# Editing an antibody against a Ner DNA-binding domain

Our target was the Ner winged helix-turn-helix DNA-binding domain-containing protein from Oceanospirillaceae.

Target sequence: MSKTISAHSVQDDWSRQRVLFAVRDKGISFAELARRHGYQNPRTLYNVFYAPYPKAQKIIADFLEVNPEEIWPSRYQAGFAA

Starting antibody Fv, numbered sequentially along each chain: VH: QVQLQQSGAELARPGASVKLSCKASGYNIIFYSLSWVKQRTGQGLEWIGENIPFEDETYHNEKFRGKATLTADKSSSTAYVQLSSLTSEDSAVYFCARDSDNIGFAYWGQGTLVTVSA VL: DVLMTQTPLSLPVSLGDQASISCRSSQSLDSGDGVSYLEWYLQKPGQSPKLLIYKTSNRFSGVPDRFSGSGSGTDFTLKISRVEAEDLGVYYCFQLSGDTLTFGGGTKLEIK

The two are predicted to dock like this:
Amino acid sequence: MSKTISAHSVQDDWSRQRVLFAVRDKGISFAELARRHGYQNPRTLYNVFYAPYPKAQKIIADFLEVNPEEIWPSRYQAGFAA
Amino acid sequence: QVQLQQSGAELARPGASVKLSCKASGYNIIFYSLSWVKQRTGQGLEWIGENIPFEDETYHNEKFRGKATLTADKSSSTAYVQLSSLTSEDSAVYFCARDSDNIGFAYWGQGTLVTVSA
Amino acid sequence: DVLMTQTPLSLPVSLGDQASISCRSSQSLDSGDGVSYLEWYLQKPGQSPKLLIYKTSNRFSGVPDRFSGSGSGTDFTLKISRVEAEDLGVYYCFQLSGDTLTFGGGTKLEIK
């Protein structure tokens, strides 16, 4: 009998490189996206890659024109036990 | 397999500068931040900052702003930290480390000893 | 900056003992998903630090199950159920929620 847990893991999230590339492909750097949203230290937005950060997730997702759940499914799931 | 190979030990005089290297293999350095960590003999770890080559960005612990300059050469897959205006307080082992997407620093270089002596 | 305070500074043990190391942060490390982003590293003499635990309680690949992490908010613990010789060294906690990433001051696990 399988013991598979149905909850999303961080392996299901977009990679950091995919996010950075997608933002650049829209025409600006990740740091510039942060500056446009009032971050004096763009590093603050980069914290999204280290831990859940709903405000940053929404900023990035809105810029990329996708839902944040699509980028970080592991961060928007209800807890499950398999 | 991700590996970070650091340059050899440095002996320098006060006031000089040194440039330490960290050659990455097994991944594309352009897409990941690389951090530098300082450890003085018998003391704890301090995060110096990180360089993000894809973005051409560097973020510092403010304590090290002006002391440490972080760069990377994408074509040689090598990251650098340059330490300027050396004093005895800069004598330490310097590590490079790569973050692993919400898993922390899974990959570390072997460390480079810098000794600053008059 | 988030200040990370570890206790004790030195923890003498006999092999086979249980060991417990505390880490306290100056700010909550909790995130909106109910997970605290706190890590534990071991540094053996003459070596680089090695990642043991991430997200408070998740063992990194290859880390023995005698290591366990727990905690939330500002208060975190690393436990070693049966200390082995390979476990001796300095343990550091580490936080990733601030703009400056910070380590605790370290706890030396050593033979009594």

Every structure and effect here was computed, not measured, with effects reflecting a prediction model's rating of the interface.

## The heavy-chain H1 and H2 loops

We began with heavy-chain F31→D, and predicted binding was reduced. The phenylalanine had rested against target Q17; with aspartate, the model could not place the antibody reliably. A small, charged group was probably a poor substitute for a ring lying against that helix.

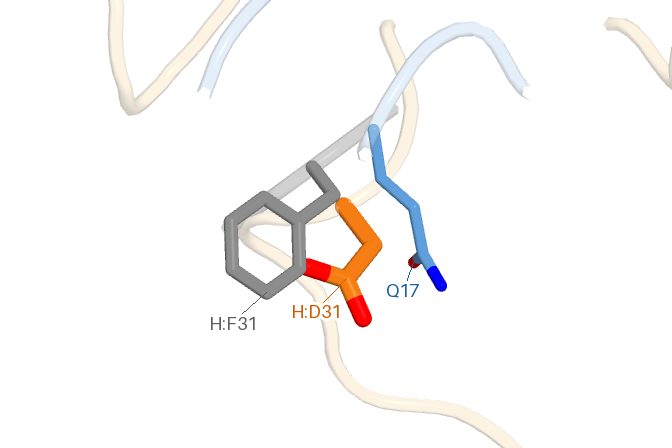
Heavy-chain F31→D beside target Q17, with the old side chain gray, the new one orange and the target blue. Dashes in these pictures mark polar contacts in a single prediction; the discussion ignores those that don't recur across predictions.

Next came heavy-chain E55→D, which fell behind in the prediction. The glutamate had formed a salt bridge with target R24, lain against L20, S29 and F30, and hydrogen-bonded to the F30 backbone. The mutant gave no dependable complex. Since the charge was the same, the shorter reach likely mattered.

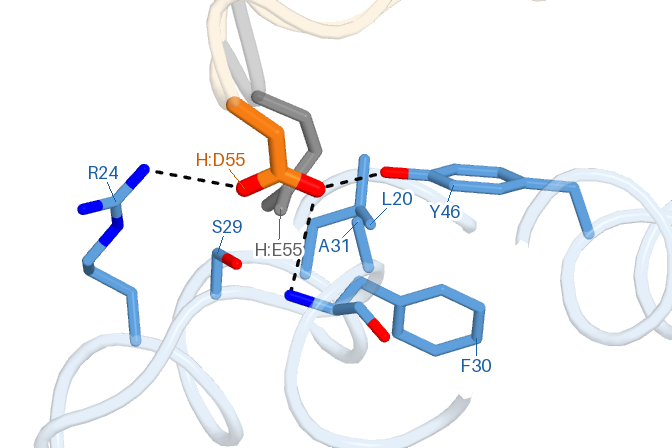
Heavy-chain E55→D among target L20, R24, S29 and F30.

Heavy-chain S33→K was expected to reduce affinity. The serine had just grazed target R16, Y46 and Y50, and lysine left the binding mode uncertain. A long, positive side chain may have been unwelcome so near an arginine.

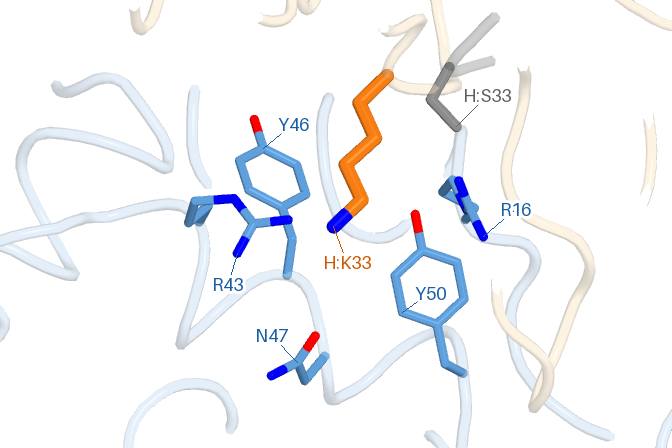
Heavy-chain S33→K with target R16, R43, Y46 and Y50.

With heavy-chain Y59→Q + light-chain G98→Q, predicted binding was reduced. The tyrosine had leaned on target P42 and R43, while the glycine had skimmed target N47. No trustworthy structure emerged, and this mutant could not separate the two edits. The starting design remained our reference, meaning the best so far.

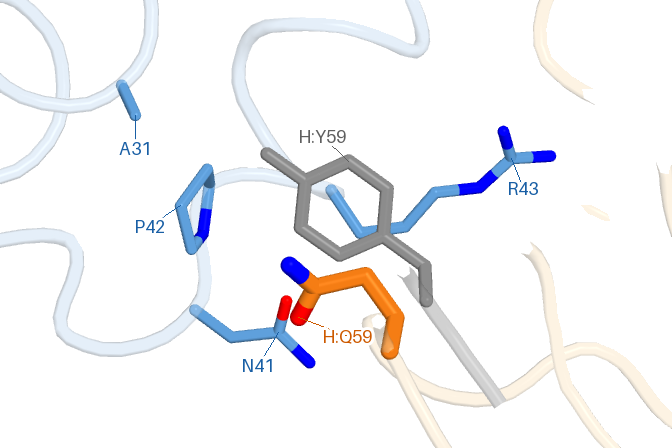
Heavy-chain Y59→Q near target N41, P42 and R43.

## The heavy-chain H3 loop

Heavy-chain G104→I came out ahead in the prediction. Glycine had made no consistent contact, whereas isoleucine reached lightly to target R43 and Y50, although light-chain D33 lost its contact with target P52. The branched hydrocarbon may have filled spare room beside the tyrosine ring. This mutant became the reference.

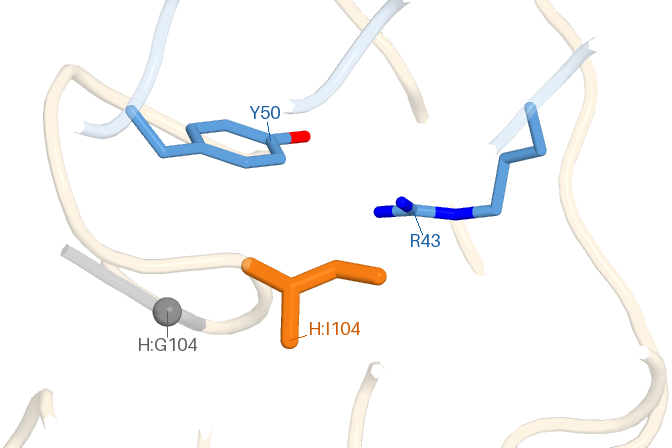
Heavy-chain G104→I with target R43 and Y50.

In the same loop, heavy-chain S100→A left predicted binding unchanged. Both residues only brushed target R16 and Y50, so the hydroxyl apparently contributed little. The reference kept serine.

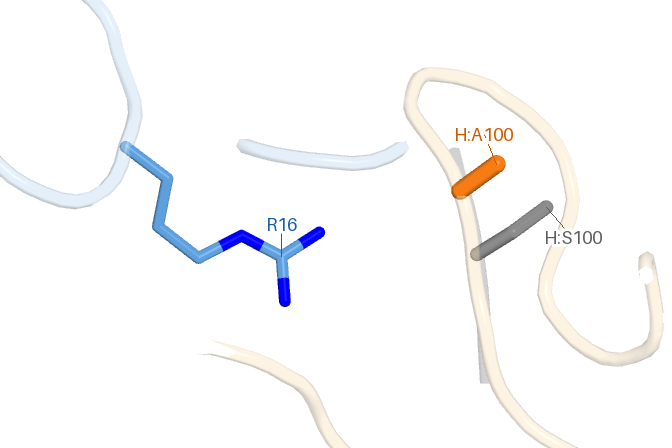
Heavy-chain S100→A beside target R16.

## The H1, H2 and L2 loops

For heavy-chain F31→H, the prediction was about level with the reference. Phenylalanine had contacted target Q17 and F21; histidine stayed against Q17 and made a backbone hydrogen bond with it. Heavy-chain S33 gained a hydrogen bond to target Y50, while heavy-chain E55 lost one to the target A31 backbone and heavy-chain E57 lost its salt bridge to target R35. Set beside the aspartate result, this suggested that a flat ring was the useful feature. F31 stayed.

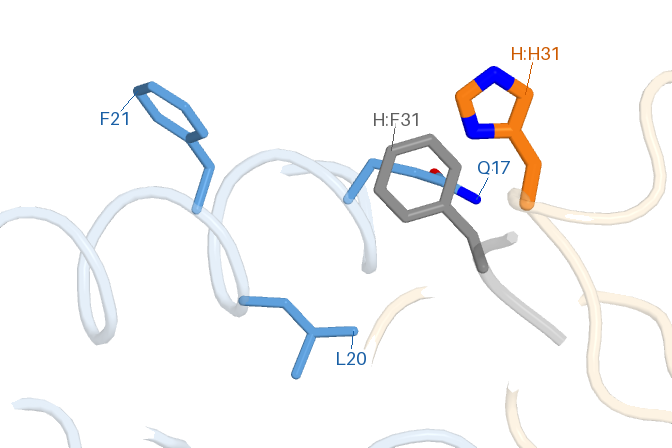
Heavy-chain F31→H with target Q17, L20 and F21.

Light-chain T56→V made no real difference to predicted binding and was not carried forward. Neither residue engaged the target consistently. Heavy-chain E50 lost its close packing against target R43, at no evident cost.

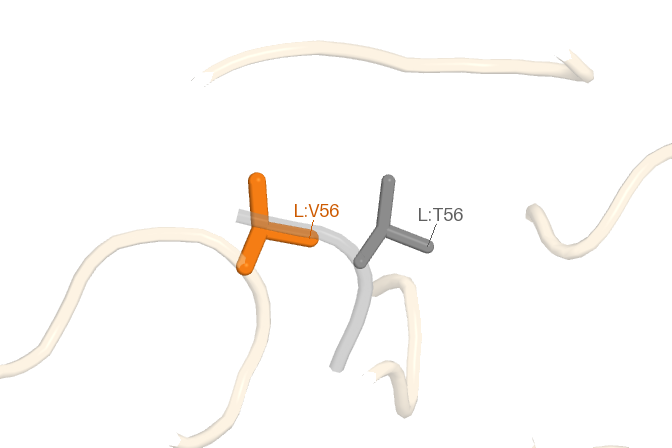
Light-chain T56→V, with no target residue near enough to draw.

Then came heavy-chain E50→D, which was expected to reduce affinity. Glutamate had both lain along target R43 and paired with its charge; aspartate kept only the salt bridge. Heavy-chain S33 gained a hydrogen bond to target Y50, and light-chain D33 and Y37 met target P52, without making up the difference. The longer acid probably fitted better, though lost packing alone was an incomplete explanation, since the previous mutant had tolerated that loss.

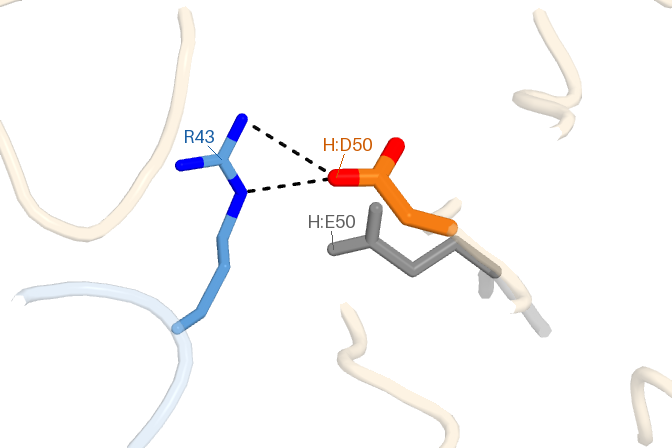
Heavy-chain E50→D beside target R43.

Heavy-chain Y59→I came out behind in the prediction. Where tyrosine had covered target P42 and R43, isoleucine produced no convincing arrangement. Aromatic faces sit well against proline and arginine, so hydrophobicity alone was presumably not enough.

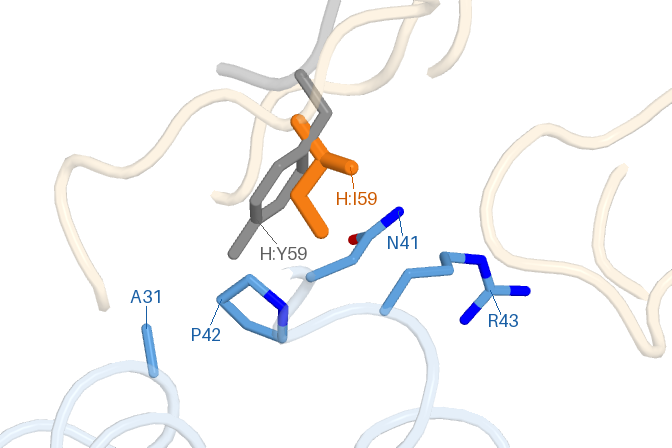
Heavy-chain Y59→I near target N41, P42 and R43.

The pair heavy-chain E55→P + light-chain K55→D reduced predicted binding. The glutamate had bridged to target R24 and accepted hydrogen bonds from the F30 and A31 backbone, while the lysine had scarcely reached target A51. The mutant's placement was unreliable. Proline could offer none of those polar interactions, a plausible cause, but the light-chain charge reversal may also have contributed.

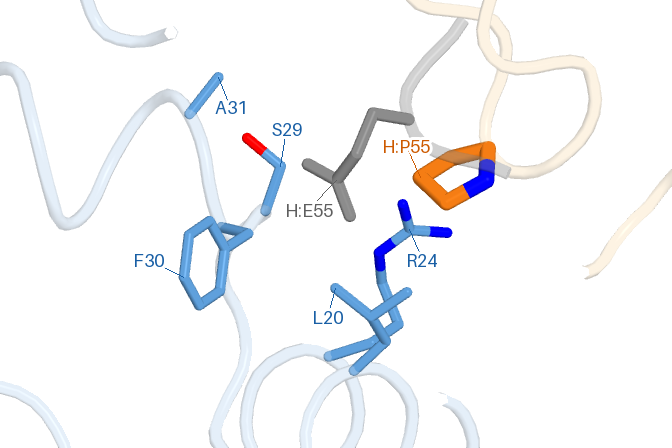
Heavy-chain E55→P with target R24, S29, F30 and A31.

## Around target R16 and the light-chain L1 loop

After heavy-chain D101→E, predicted binding was unchanged. The salt bridge to target R16 faded to a glancing contact, while light-chain D33 and Y37 settled against target P52, and light-chain L96 against target Y50. Those shifts may have cancelled out. The reference retained aspartate.

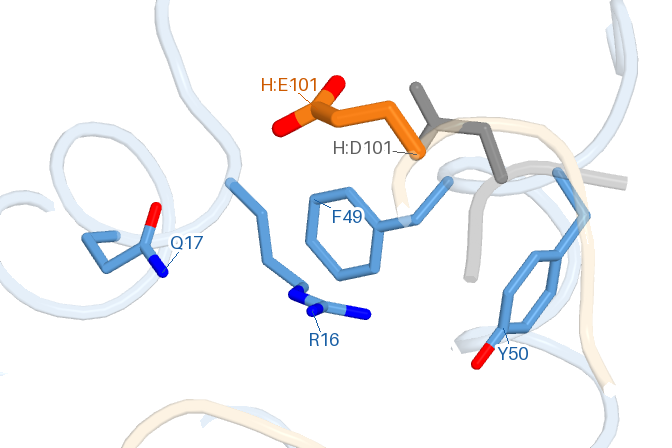
Heavy-chain D101→E near target R16, Q17, F49 and Y50.

Heavy-chain I52→E + light-chain V35→P was expected to enhance affinity. Glutamate preserved the isoleucine's contact with target Y46 and added a salt bridge to R16. Proline nestled against target N47, A51 and Y53, where valine had found no lasting partner. Three other light-chain contacts appeared: a salt bridge from D33 to target K55, packing of Y37 against target Y50, and a backbone hydrogen bond from G98 to target N47. The added charge pair and the compact, rigid ring were both plausible contributors, but neither was tested alone. Both edits entered the reference.

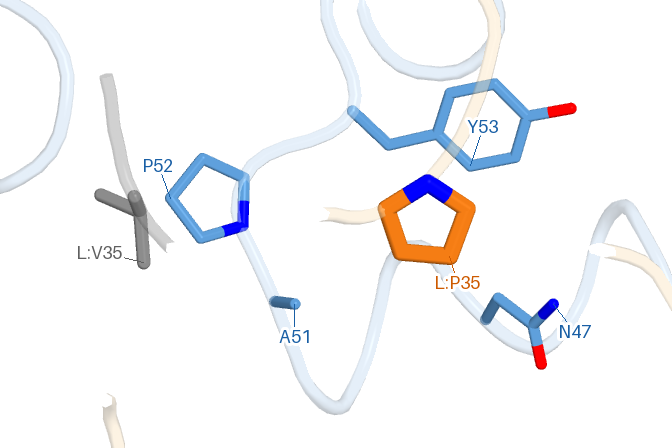
Light-chain V35→P among target N47, A51, P52 and Y53.

With light-chain Y37→T, predicted binding was improved. Tyrosine had pressed against target Y50, whereas threonine made only faint contact with Y50 and A51. Light-chain L101 now met target R43, and the salt bridge from light-chain D33 to target K55 disappeared. A smaller residue perhaps let the light chain settle differently, but the contacts did not clearly explain the gain. T37 joined the reference.

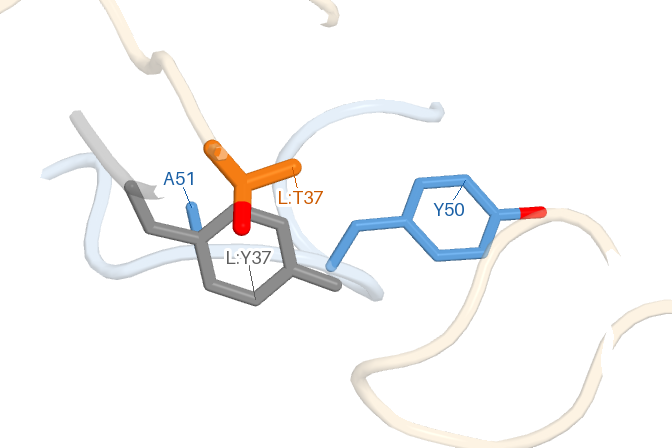
Light-chain Y37→T beside target Y50 and A51.

## The H2 edge and the surroundings of target Y50

Heavy-chain E57→G finished roughly even in the prediction and was not kept. A marginal contact with target A31 vanished, as did the salt bridge between heavy-chain E55 and target R24. That hinted that E55 mattered for more than its charge pair.

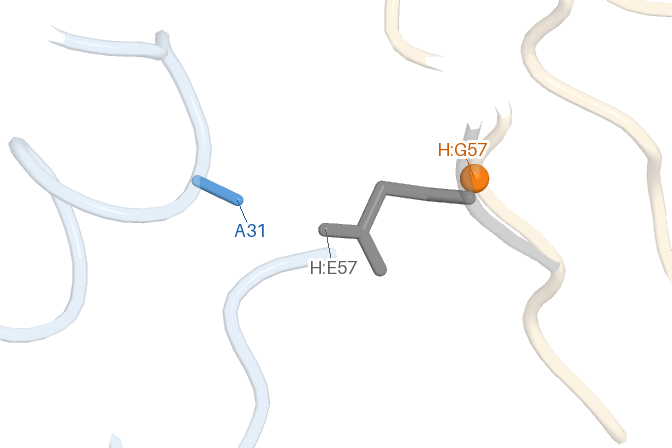
Heavy-chain E57→G near target A31.

Heavy-chain D99→K + light-chain L96→N came out behind in the prediction. Aspartate had paired with target R16 and hydrogen-bonded to Y50; lysine still lay against Y50 but brought positive charge near target R43. Asparagine traded leucine's packing against target N47 and Y50 for hydrogen bonds to R43 and N47.

Around them, heavy-chain N102 lost its backbone hydrogen bond with target F49, heavy-chain I104 slipped from target Y50, and light-chain P35 left target N47. Heavy-chain E57 gained contact with target A31, and light-chain D33 regained its bridge to target K55. Charge repulsion was a likely culprit, although the two edits were never separated.

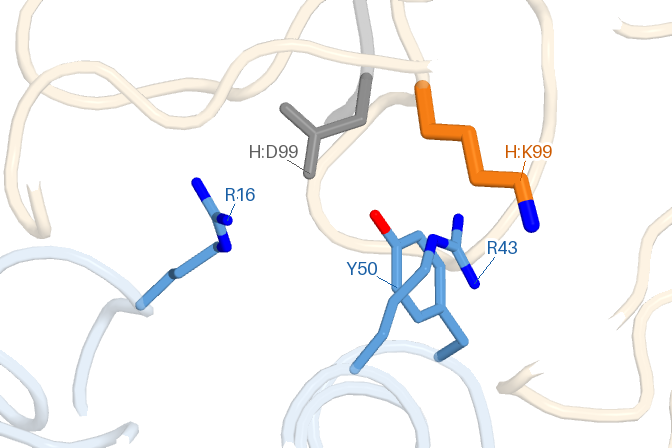
Heavy-chain D99→K with target R16, R43 and Y50.

## The whole interface

The best design carried heavy-chain I52→E + G104→I and light-chain V35→P + Y37→T, and it came out far ahead of the start in the prediction.

Final sequence: VH: QVQLQQSGAELARPGASVKLSCKASGYNIIFYSLSWVKQRTGQGLEWIGENEPFEDETYHNEKFRGKATLTADKSSSTAYVQLSSLTSEDSAVYFCARDSDNIIFAYWGQGTLVTVSA VL: DVLMTQTPLSLPVSLGDQASISCRSSQSLDSGDGPSTLEWYLQKPGQSPKLLIYKTSNRFSGVPDRFSGSGSGTDFTLKISRVEAEDLGVYYCFQLSGDTLTFGGGTKLEIK

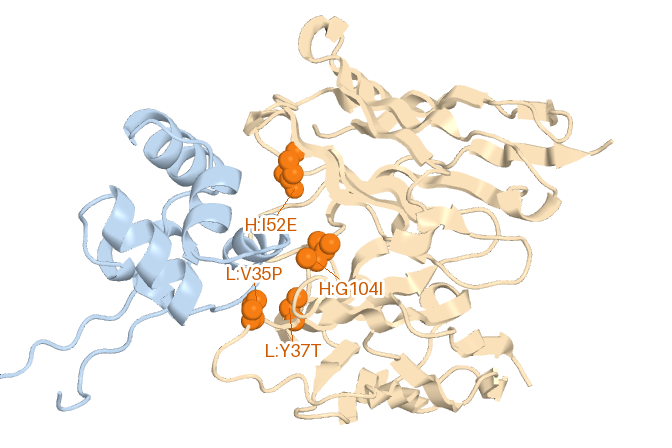
The final complex, with the target pale blue, the antibody pale orange and side chains differing from the start as orange spheres.

So what did this target want? The predictions favored acids facing its arginines: heavy-chain E52 and D99 at target R16, heavy-chain E50 at target R43, and heavy-chain E55 at target R24 and the F30 backbone. They favored rings at heavy-chain 31, against target Q17, and heavy-chain 59, against target P42 and R43. Heavy-chain F54 covered target L20, F21 and R24, though it was never varied.

Along target N47 to Y53, the favored design offered compact, mostly nonpolar side chains: heavy-chain I104 and light-chain P35, T37 and L96. Heavy-chain N102 and light-chain G98 supported them with backbone hydrogen bonds.

The predictions argued against shortening heavy-chain E50 or E55, removing the rings at heavy-chain 31 or 59, and placing lysine near the target's arginines, at heavy-chain 33 and probably at 99.